# Nanobody substitutions against a ThiamineS protein

The target is a ThiamineS protein from Methanosarcinales.

Target sequence: MDMNRKNDITVDVKIVPDDNSEQSVNIEKGATYEDLLKKLDINEESVIVLNDGNATPIDGVIESGKIQVLKITSGG

Starting nanobody, numbered sequentially along the chain: EVQLVESGGGLVQAGGSLRLFCAASGFAFSDYATAWLRQAPGKRREWVALIGRDGGANYADSVKDRFTISRDNAKNTVSLQMNSLKPEDTAIYFCARLDFDEPILWGQGTQVTVSS

Every structure and effect on binding described here is computed, not measured.

## Round 1: R53T/F100L

Problem: How does the binder fare with R53T in CDR2 and F100L in CDR3?

Solution: Predicted affinity decreases sharply. In the starting design, Arg53 forms a salt bridge with target Asp52 and hydrogen bonds along that loop, while Phe100 lies against target Asp12, Val13, Lys14, Glu22, Lys66, Ile67 and Gln68. The variant cannot be placed reliably on the target, so neither substitution can be singled out. The starting design remains the baseline.

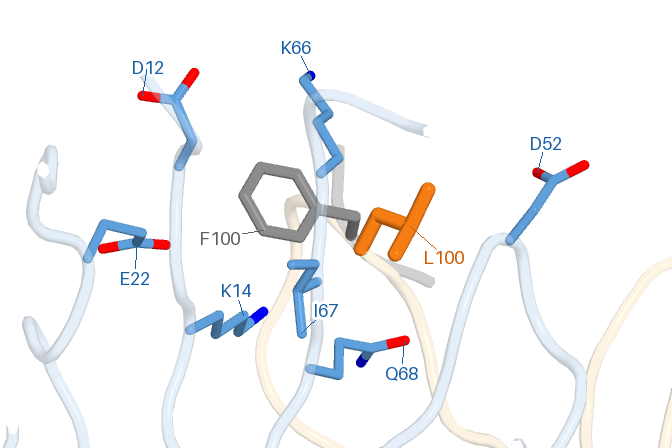
F100L near target Lys14, Lys66 and Gln68, with the old side chain gray, the new one orange and target residues blue. Only one of the repeated predictions is pictured each time, with dashes for its possible hydrogen bonds; the discussion ignores those that don't recur across predictions.

## Round 2: R53Y/D54L

Problem: What follows from R53Y/D54L, at neighboring CDR2 positions?

Solution: The pair is expected to hurt badly and is dropped. The binder's Arg53 and Asp54 both engage the target loop from Asp52 to Asn54. Bulky, uncharged replacements may suit this polar loop poorly, but there is no dependable modelled complex to inspect.

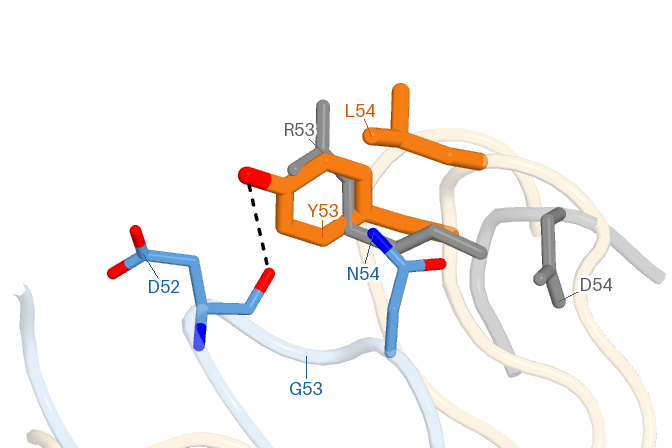
R53Y/D54L beside target Asp52, Gly53 and Asn54.

## Round 3: F100Y/D101N

Problem: What does F100Y/D101N do in CDR3?

Solution: Predicted affinity is essentially unchanged, and the baseline stays. Tyr100 preserves the ring's packing and adds a hydrogen bond to the backbone of target Val13. Neutral Asn101 gives up the salt bridge to target Lys66. A gain and a loss may cancel, or both may be minor.

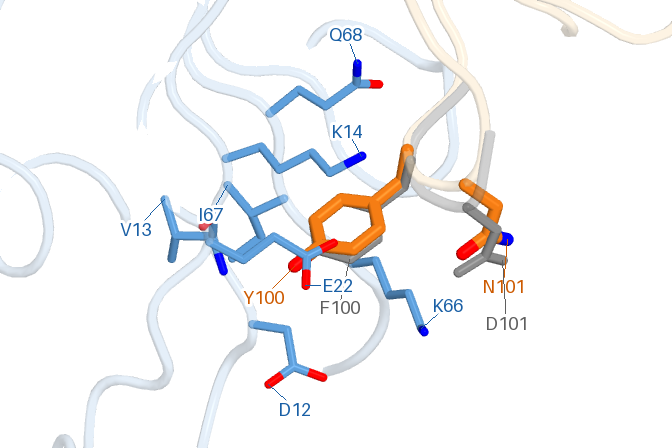
F100Y/D101N with target Val13, Lys14 and Lys66.

## Round 4: I104V

Problem: How does I104V, which removes a methyl group from CDR3, affect binding?

Solution: The variant is expected to be a stronger binder and becomes the baseline. Ile104 rests on target Pro17, and Val104 touches both Pro17 and Val16. The shorter side chain may fit this nonpolar patch more comfortably, though the added contact need not be the cause.

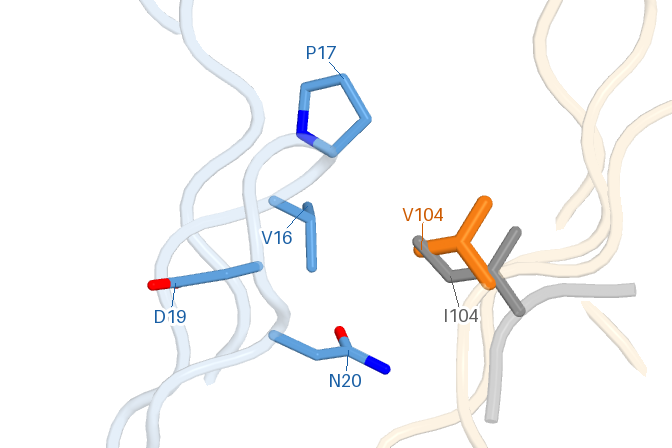
I104V beside target Val16 and Pro17.

## Round 5: A33P/F100L

Problem: What happens when A33P in CDR1 accompanies F100L?

Solution: The predicted effect is strongly negative, so neither is kept. Pro33 adds target Leu50 to alanine's contact with target Gly53. Leu100, however, reaches only target Asp12, Lys14 and Lys66, and backbone hydrogen bonds to Lys14 now come from the binder's Asp99 and Glu102. Losing the broad ring is a plausible cause, although proline may contribute.

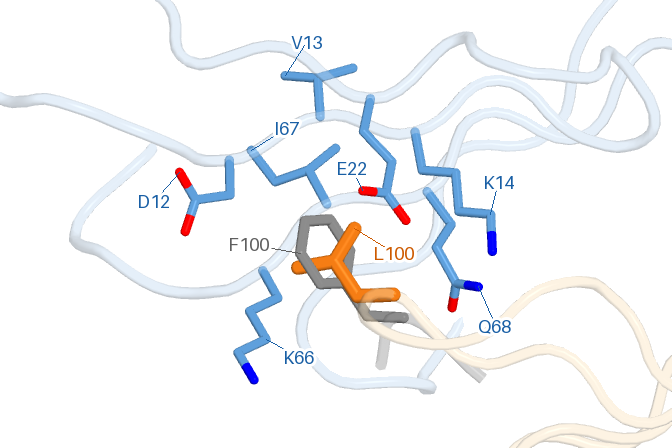
F100L among target Asp12, Lys14, Lys66 and Gln68.

## Round 6: L50F/F100E

Problem: How does L50F in CDR2 combine with F100E?

Solution: Together they are predicted to impair binding severely and are discarded. Phe50 extends leucine's contact with target Leu50 to Ile48 and Ala55. Glu100 makes backbone hydrogen bonds to target Lys14 and Gln68, but loses the ring's packing and brings a negative charge near target Asp52. The binder's Val104 also leaves target Pro17. Lost packing and repulsion probably outweigh the gains.

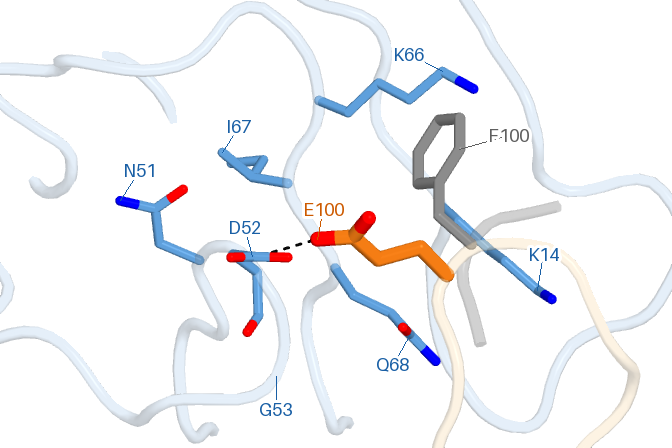
F100E near target Lys14, Asp52 and Gln68.

## Round 7: R53F/E102Y

Problem: What comes of placing aromatic residues in CDR2 and CDR3 with R53F/E102Y?

Solution: This is expected to be a much weaker binder, and the baseline holds. Phe53 retains the contacts with target Gly53 and Asn54 but cannot make arginine's side-chain hydrogen bond to the Asp52 backbone. Tyr102 gains a backbone hydrogen bond to target Lys14, which glutamate only grazes, and Val104 loses target Val16. These modest shifts do not clearly explain so large a drop.

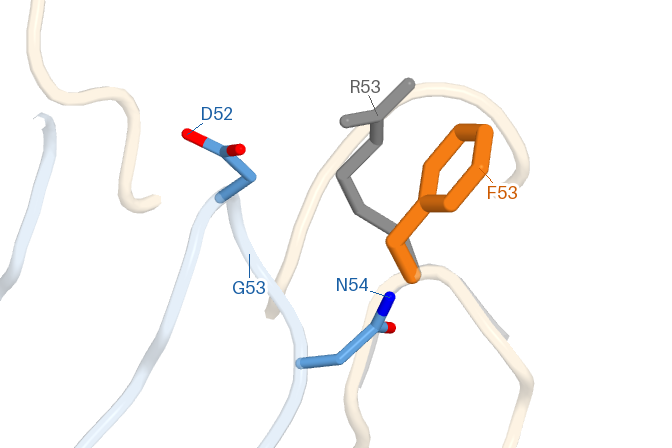
R53F beside target Asp52, Gly53 and Asn54.

## Round 8: F100G

Problem: What does F100G do on its own?

Solution: Predicted affinity decreases steeply, so Phe100 stays. Gly100 keeps the backbone hydrogen bond to target Lys14 but loses all the side-chain packing. New contacts from the binder's Asp99, Asp101 and Glu102 do not compensate. This single substitution implicates the ring, which probably covers the target's strands and the nonpolar stems of their lysines, although glycine may also loosen CDR3.

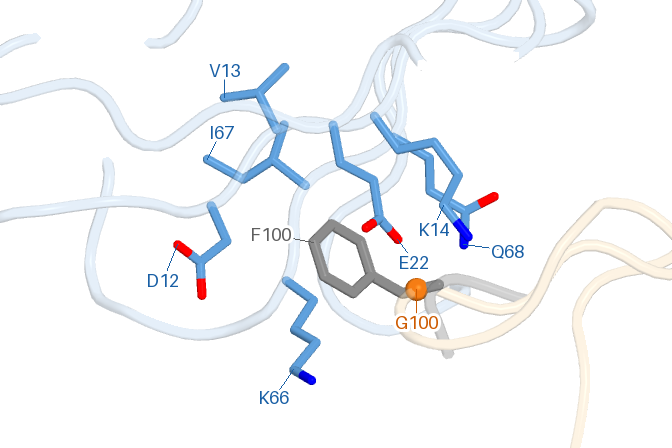
F100G with target Val13, Lys14, Lys66 and Ile67.

## Round 9: A28T/V104I

Problem: How does A28T in CDR1 fare alongside V104I in CDR3?

Solution: The pair is expected to hurt and is set aside. Neither Ala28 nor Thr28 holds a contact with the target, and Ile104 touches target Val16 and Pro17 just as valine does. The contacts therefore do not explain the result. It agrees with round 4 in favoring valine, though Thr28 could play a part.

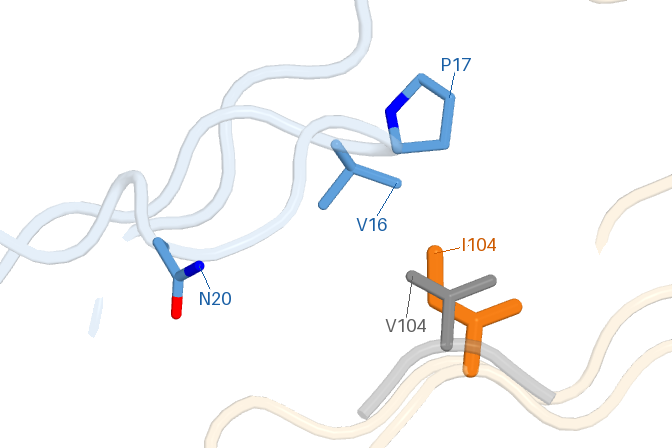
V104I beside target Val16, Pro17 and Asn20.

## Round 10: D54S/N58Q

Problem: What is the effect of D54S/N58Q, both in CDR2?

Solution: Predicted affinity increases, and both substitutions enter the baseline. Ser54 keeps the backbone hydrogen bond to target Asn54 and trades aspartate's packing for a side-chain hydrogen bond. Gln58 rests on target Ala55, whereas Asn58 meets Ile48.

Elsewhere, Arg53 regains its salt bridge to target Asp52, the backbones of Glu102 and Val104 bond to target Lys14 and Asn20 respectively, and Arg44 loses its packing on target Ser74. Better polar pairing may explain the gain, but the credit cannot be divided.

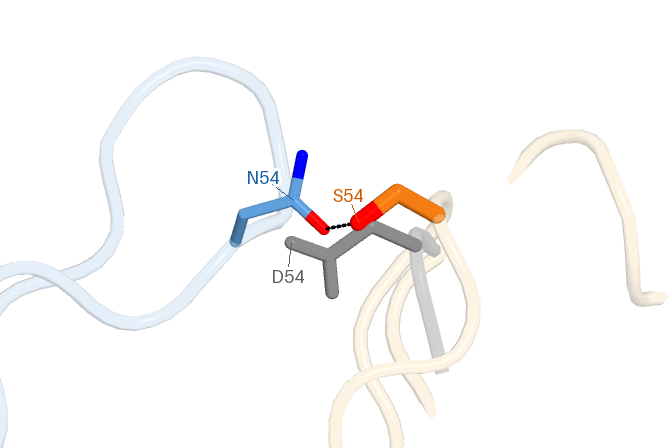
D54S beside target Asn54.

## Round 11: Y32A/R53T

Problem: What results from Y32A in CDR1 together with R53T?

Solution: The combination is predicted to improve binding and becomes the baseline. Thr53 gives up arginine's bonds to target Asp52, keeps the Gly53 contacts, and bonds to target Asn54 through its hydroxyl as well as its backbone. Position 32 has no lasting target contact before or after, yet the binder's Leu98 gains packing on target Val16 and a backbone hydrogen bond to Gln68.

Removing the tyrosine may let CDR3 settle differently, though neither substitution is isolated. R53T also appears in round 1, so its partner or background evidently matters.

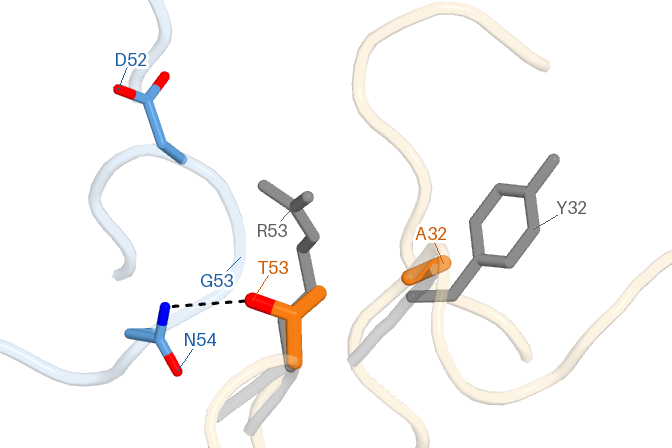
Y32A/R53T with target Asp52, Gly53 and Asn54.

## Round 12: F100I/P103L

Problem: How does CDR3 respond to F100I/P103L?

Solution: The predicted effect is negative and large, leaving the baseline in place. Phe100 packs widely and Pro103 only brushes target Asn20, but the variant has no trustworthy modelled position for comparison. Isoleucine lacks the flat ring, and replacing proline may change the loop's shape. Either could be responsible.

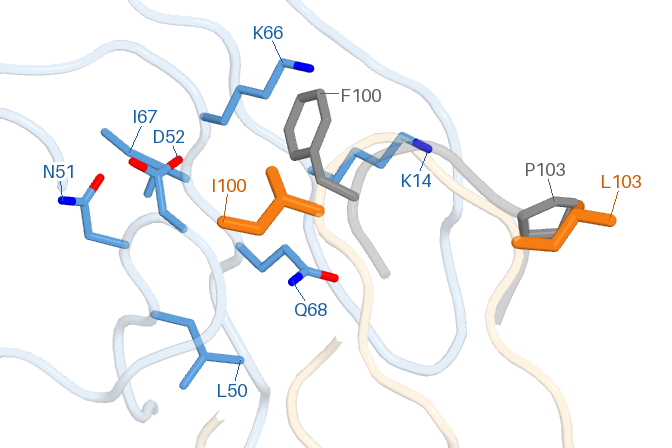
F100I/P103L laid onto the earlier design's pose, near target Lys14, Lys66 and Gln68.

## Round 13: S54N

Problem: What does S54N change in CDR2?

Solution: The predicted effect is neutral, and serine stays. The binder's new asparagine preserves serine's hydrogen bonds to target Asn54 and also packs against it, while Thr53 loses its packing on target Gly53. Either small, neutral polar residue seems adequate.

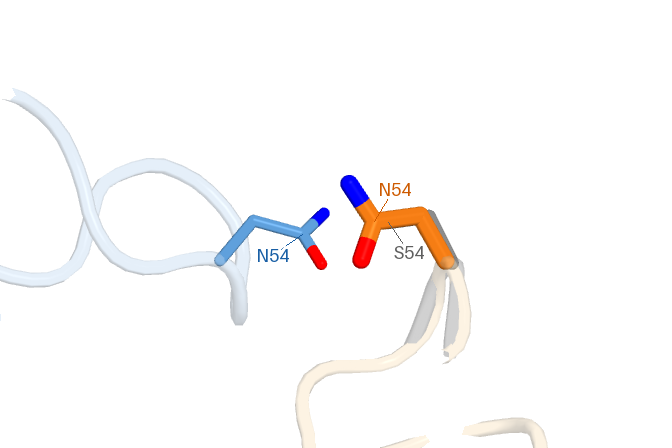
S54N beside target Asn54.

## Round 14: G56E

Problem: What happens when G56E adds a charge to CDR2?

Solution: It is expected neither to help nor to hurt and is not adopted. Neither Gly56 nor Glu56 makes a persistent target contact, so the charge presumably has little to act on.

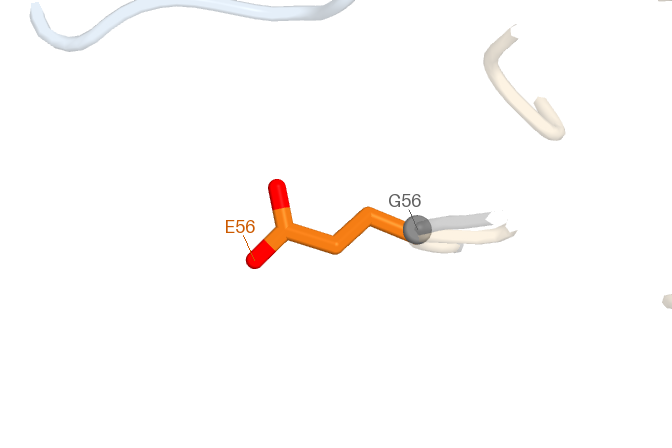
G56E, with no target residue close enough to draw.

## Round 15: D31G/S54N

Problem: How does D31G in CDR1 combine with S54N?

Solution: Predicted affinity stays about level, and so the baseline is retained. The binder's Asn54 behaves as in round 13, again costing Thr53 its packing on target Gly53. Neither Asp31 nor Gly31 engages the target steadily, which suggests this side chain is dispensable.

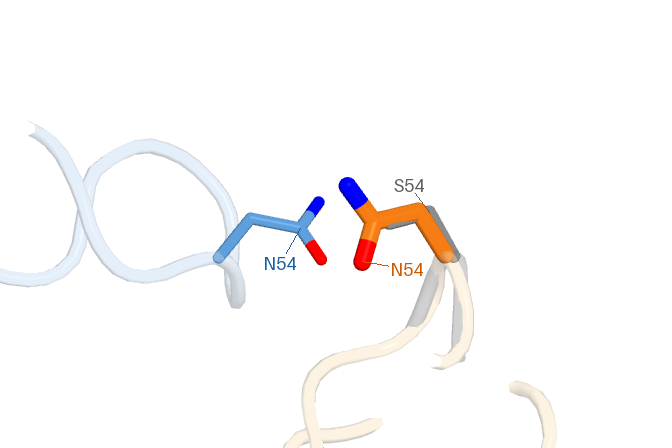
S54N next to target Asn54.

## Round 16: G56E/E102S

Problem: What follows from G56E in CDR2 with E102S in CDR3?

Solution: No appreciable change in binding is predicted, and neither is carried forward. Glu56 again finds no stable partner, and Ser102 skims target Lys14 as glutamate does. Both side chains appear peripheral.

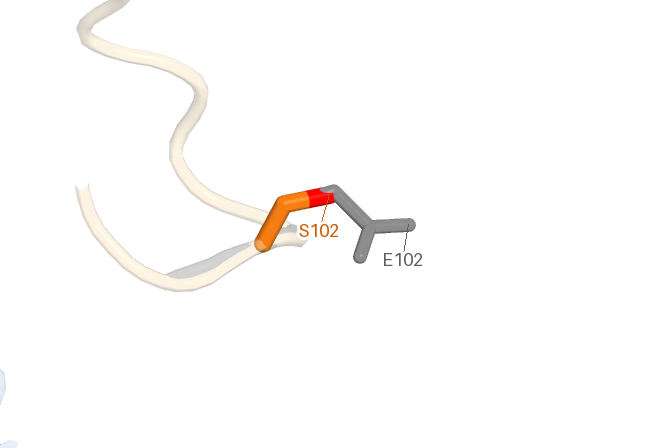
E102S, with no target residue within drawing range.

## Round 17: D99Y/D101R

Problem: What does replacing the CDR3 aspartates through D99Y/D101R do?

Solution: The variant is expected to be a far weaker binder and is rejected. Asp99 hardly meets target Gln68, and Tyr99 makes a backbone hydrogen bond to target Lys14. Arg101 replaces the salt bridge to target Lys66 with neighboring positive charges. Since neutral Asn101 is tolerated alongside Tyr100 in round 3, repulsion seems a likelier cause than the missing bridge, though Tyr99 may share the blame.

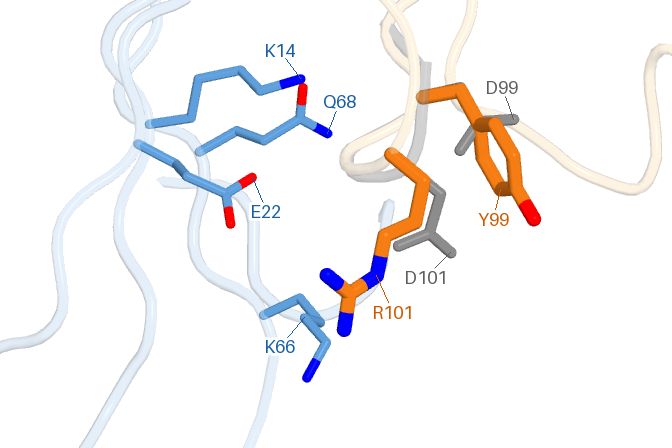
D99Y/D101R near target Lys14, Lys66 and Gln68.

## Round 18: E102S

Problem: What is the effect of E102S alone?

Solution: Predicted affinity barely moves, and Glu102 remains. Ser102 turns a glancing contact with target Lys14 into a backbone hydrogen bond. Such a bond needs no particular side chain, and here it brings no evident benefit.

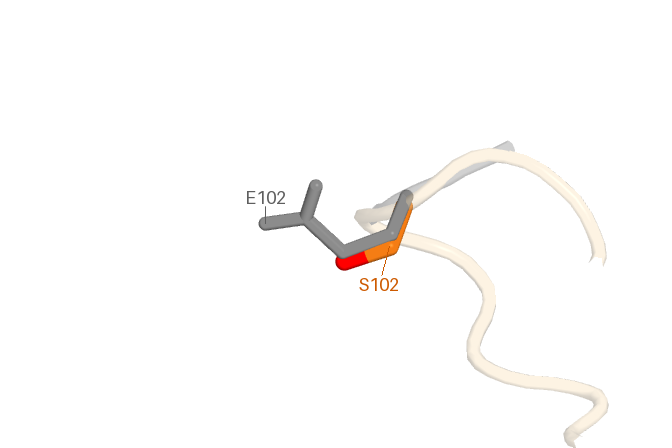
E102S, with no target residue near enough to show.

## Round 19: L98I

Problem: How does L98I, a swap between isomers in CDR3, affect the design?

Solution: It is predicted to impair binding greatly, so Leu98 stays. Leucine packs against target Val16, Leu50 and Leu70, and its backbone bonds to Gln68. Ile98 keeps only Val16 and Leu70. The binder's Trp47, Val104 and Trp106 also lose target Leu70, Val16 and Pro17, respectively. Branching nearer the backbone probably disturbs the fit across this whole hydrophobic surface.

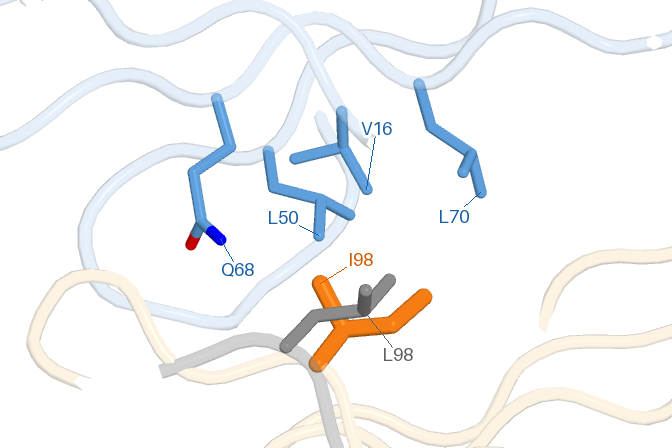
L98I among target Val16, Leu50, Gln68 and Leu70.

## The final design

The best design is the baseline from round 11, carrying Y32A/R53T/D54S/N58Q/I104V. It has a confidently modelled interface and is expected to be a much stronger binder than the start.

Final sequence: EVQLVESGGGLVQAGGSLRLFCAASGFAFSDAATAWLRQAPGKRREWVALIGTSGGAQYADSVKDRFTISRDNAKNTVSLQMNSLKPEDTAIYFCARLDFDEPVLWGQGTQVTVSS

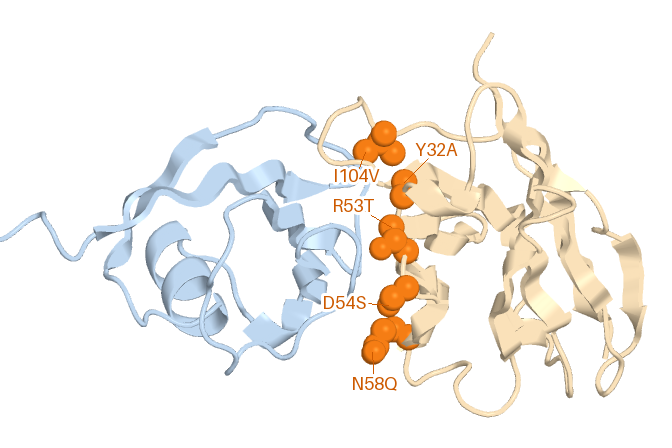
The final complex, with the target pale blue, the binder pale orange and side chains that differ from the start as orange spheres.

## What this target wants from a binder

The predictions favor an aromatic ring at binder position 100, phenylalanine or possibly tyrosine, lying across the target strands around Lys14 and Ile67. They favor precisely shaped hydrophobic residues nearby: Leu98 against target Val16, Leu50 and Leu70, and Val104 against Val16 and Pro17. The binder's Trp47, Leu50 and Trp106 extend this packing, while framework Arg45 pairs with target Asp18 and Ser74.

At the target's Gly53 and Asn54, the predictions favor small hydrogen-bonding residues: Thr53, introduced with Ala32, and serine or asparagine at 54, with Gln58 reaching target Ala55. Binder Asp101 complements target Lys66. Positions 31, 56 and 102 tolerate glycine, glutamate and serine, respectively.

The clearest things to avoid are losing the ring at 100 and placing isoleucine at 98, followed by isoleucine at 104. A positive charge at 101 and an aromatic residue at 53 also look unfavorable, although both are seen only alongside other substitutions.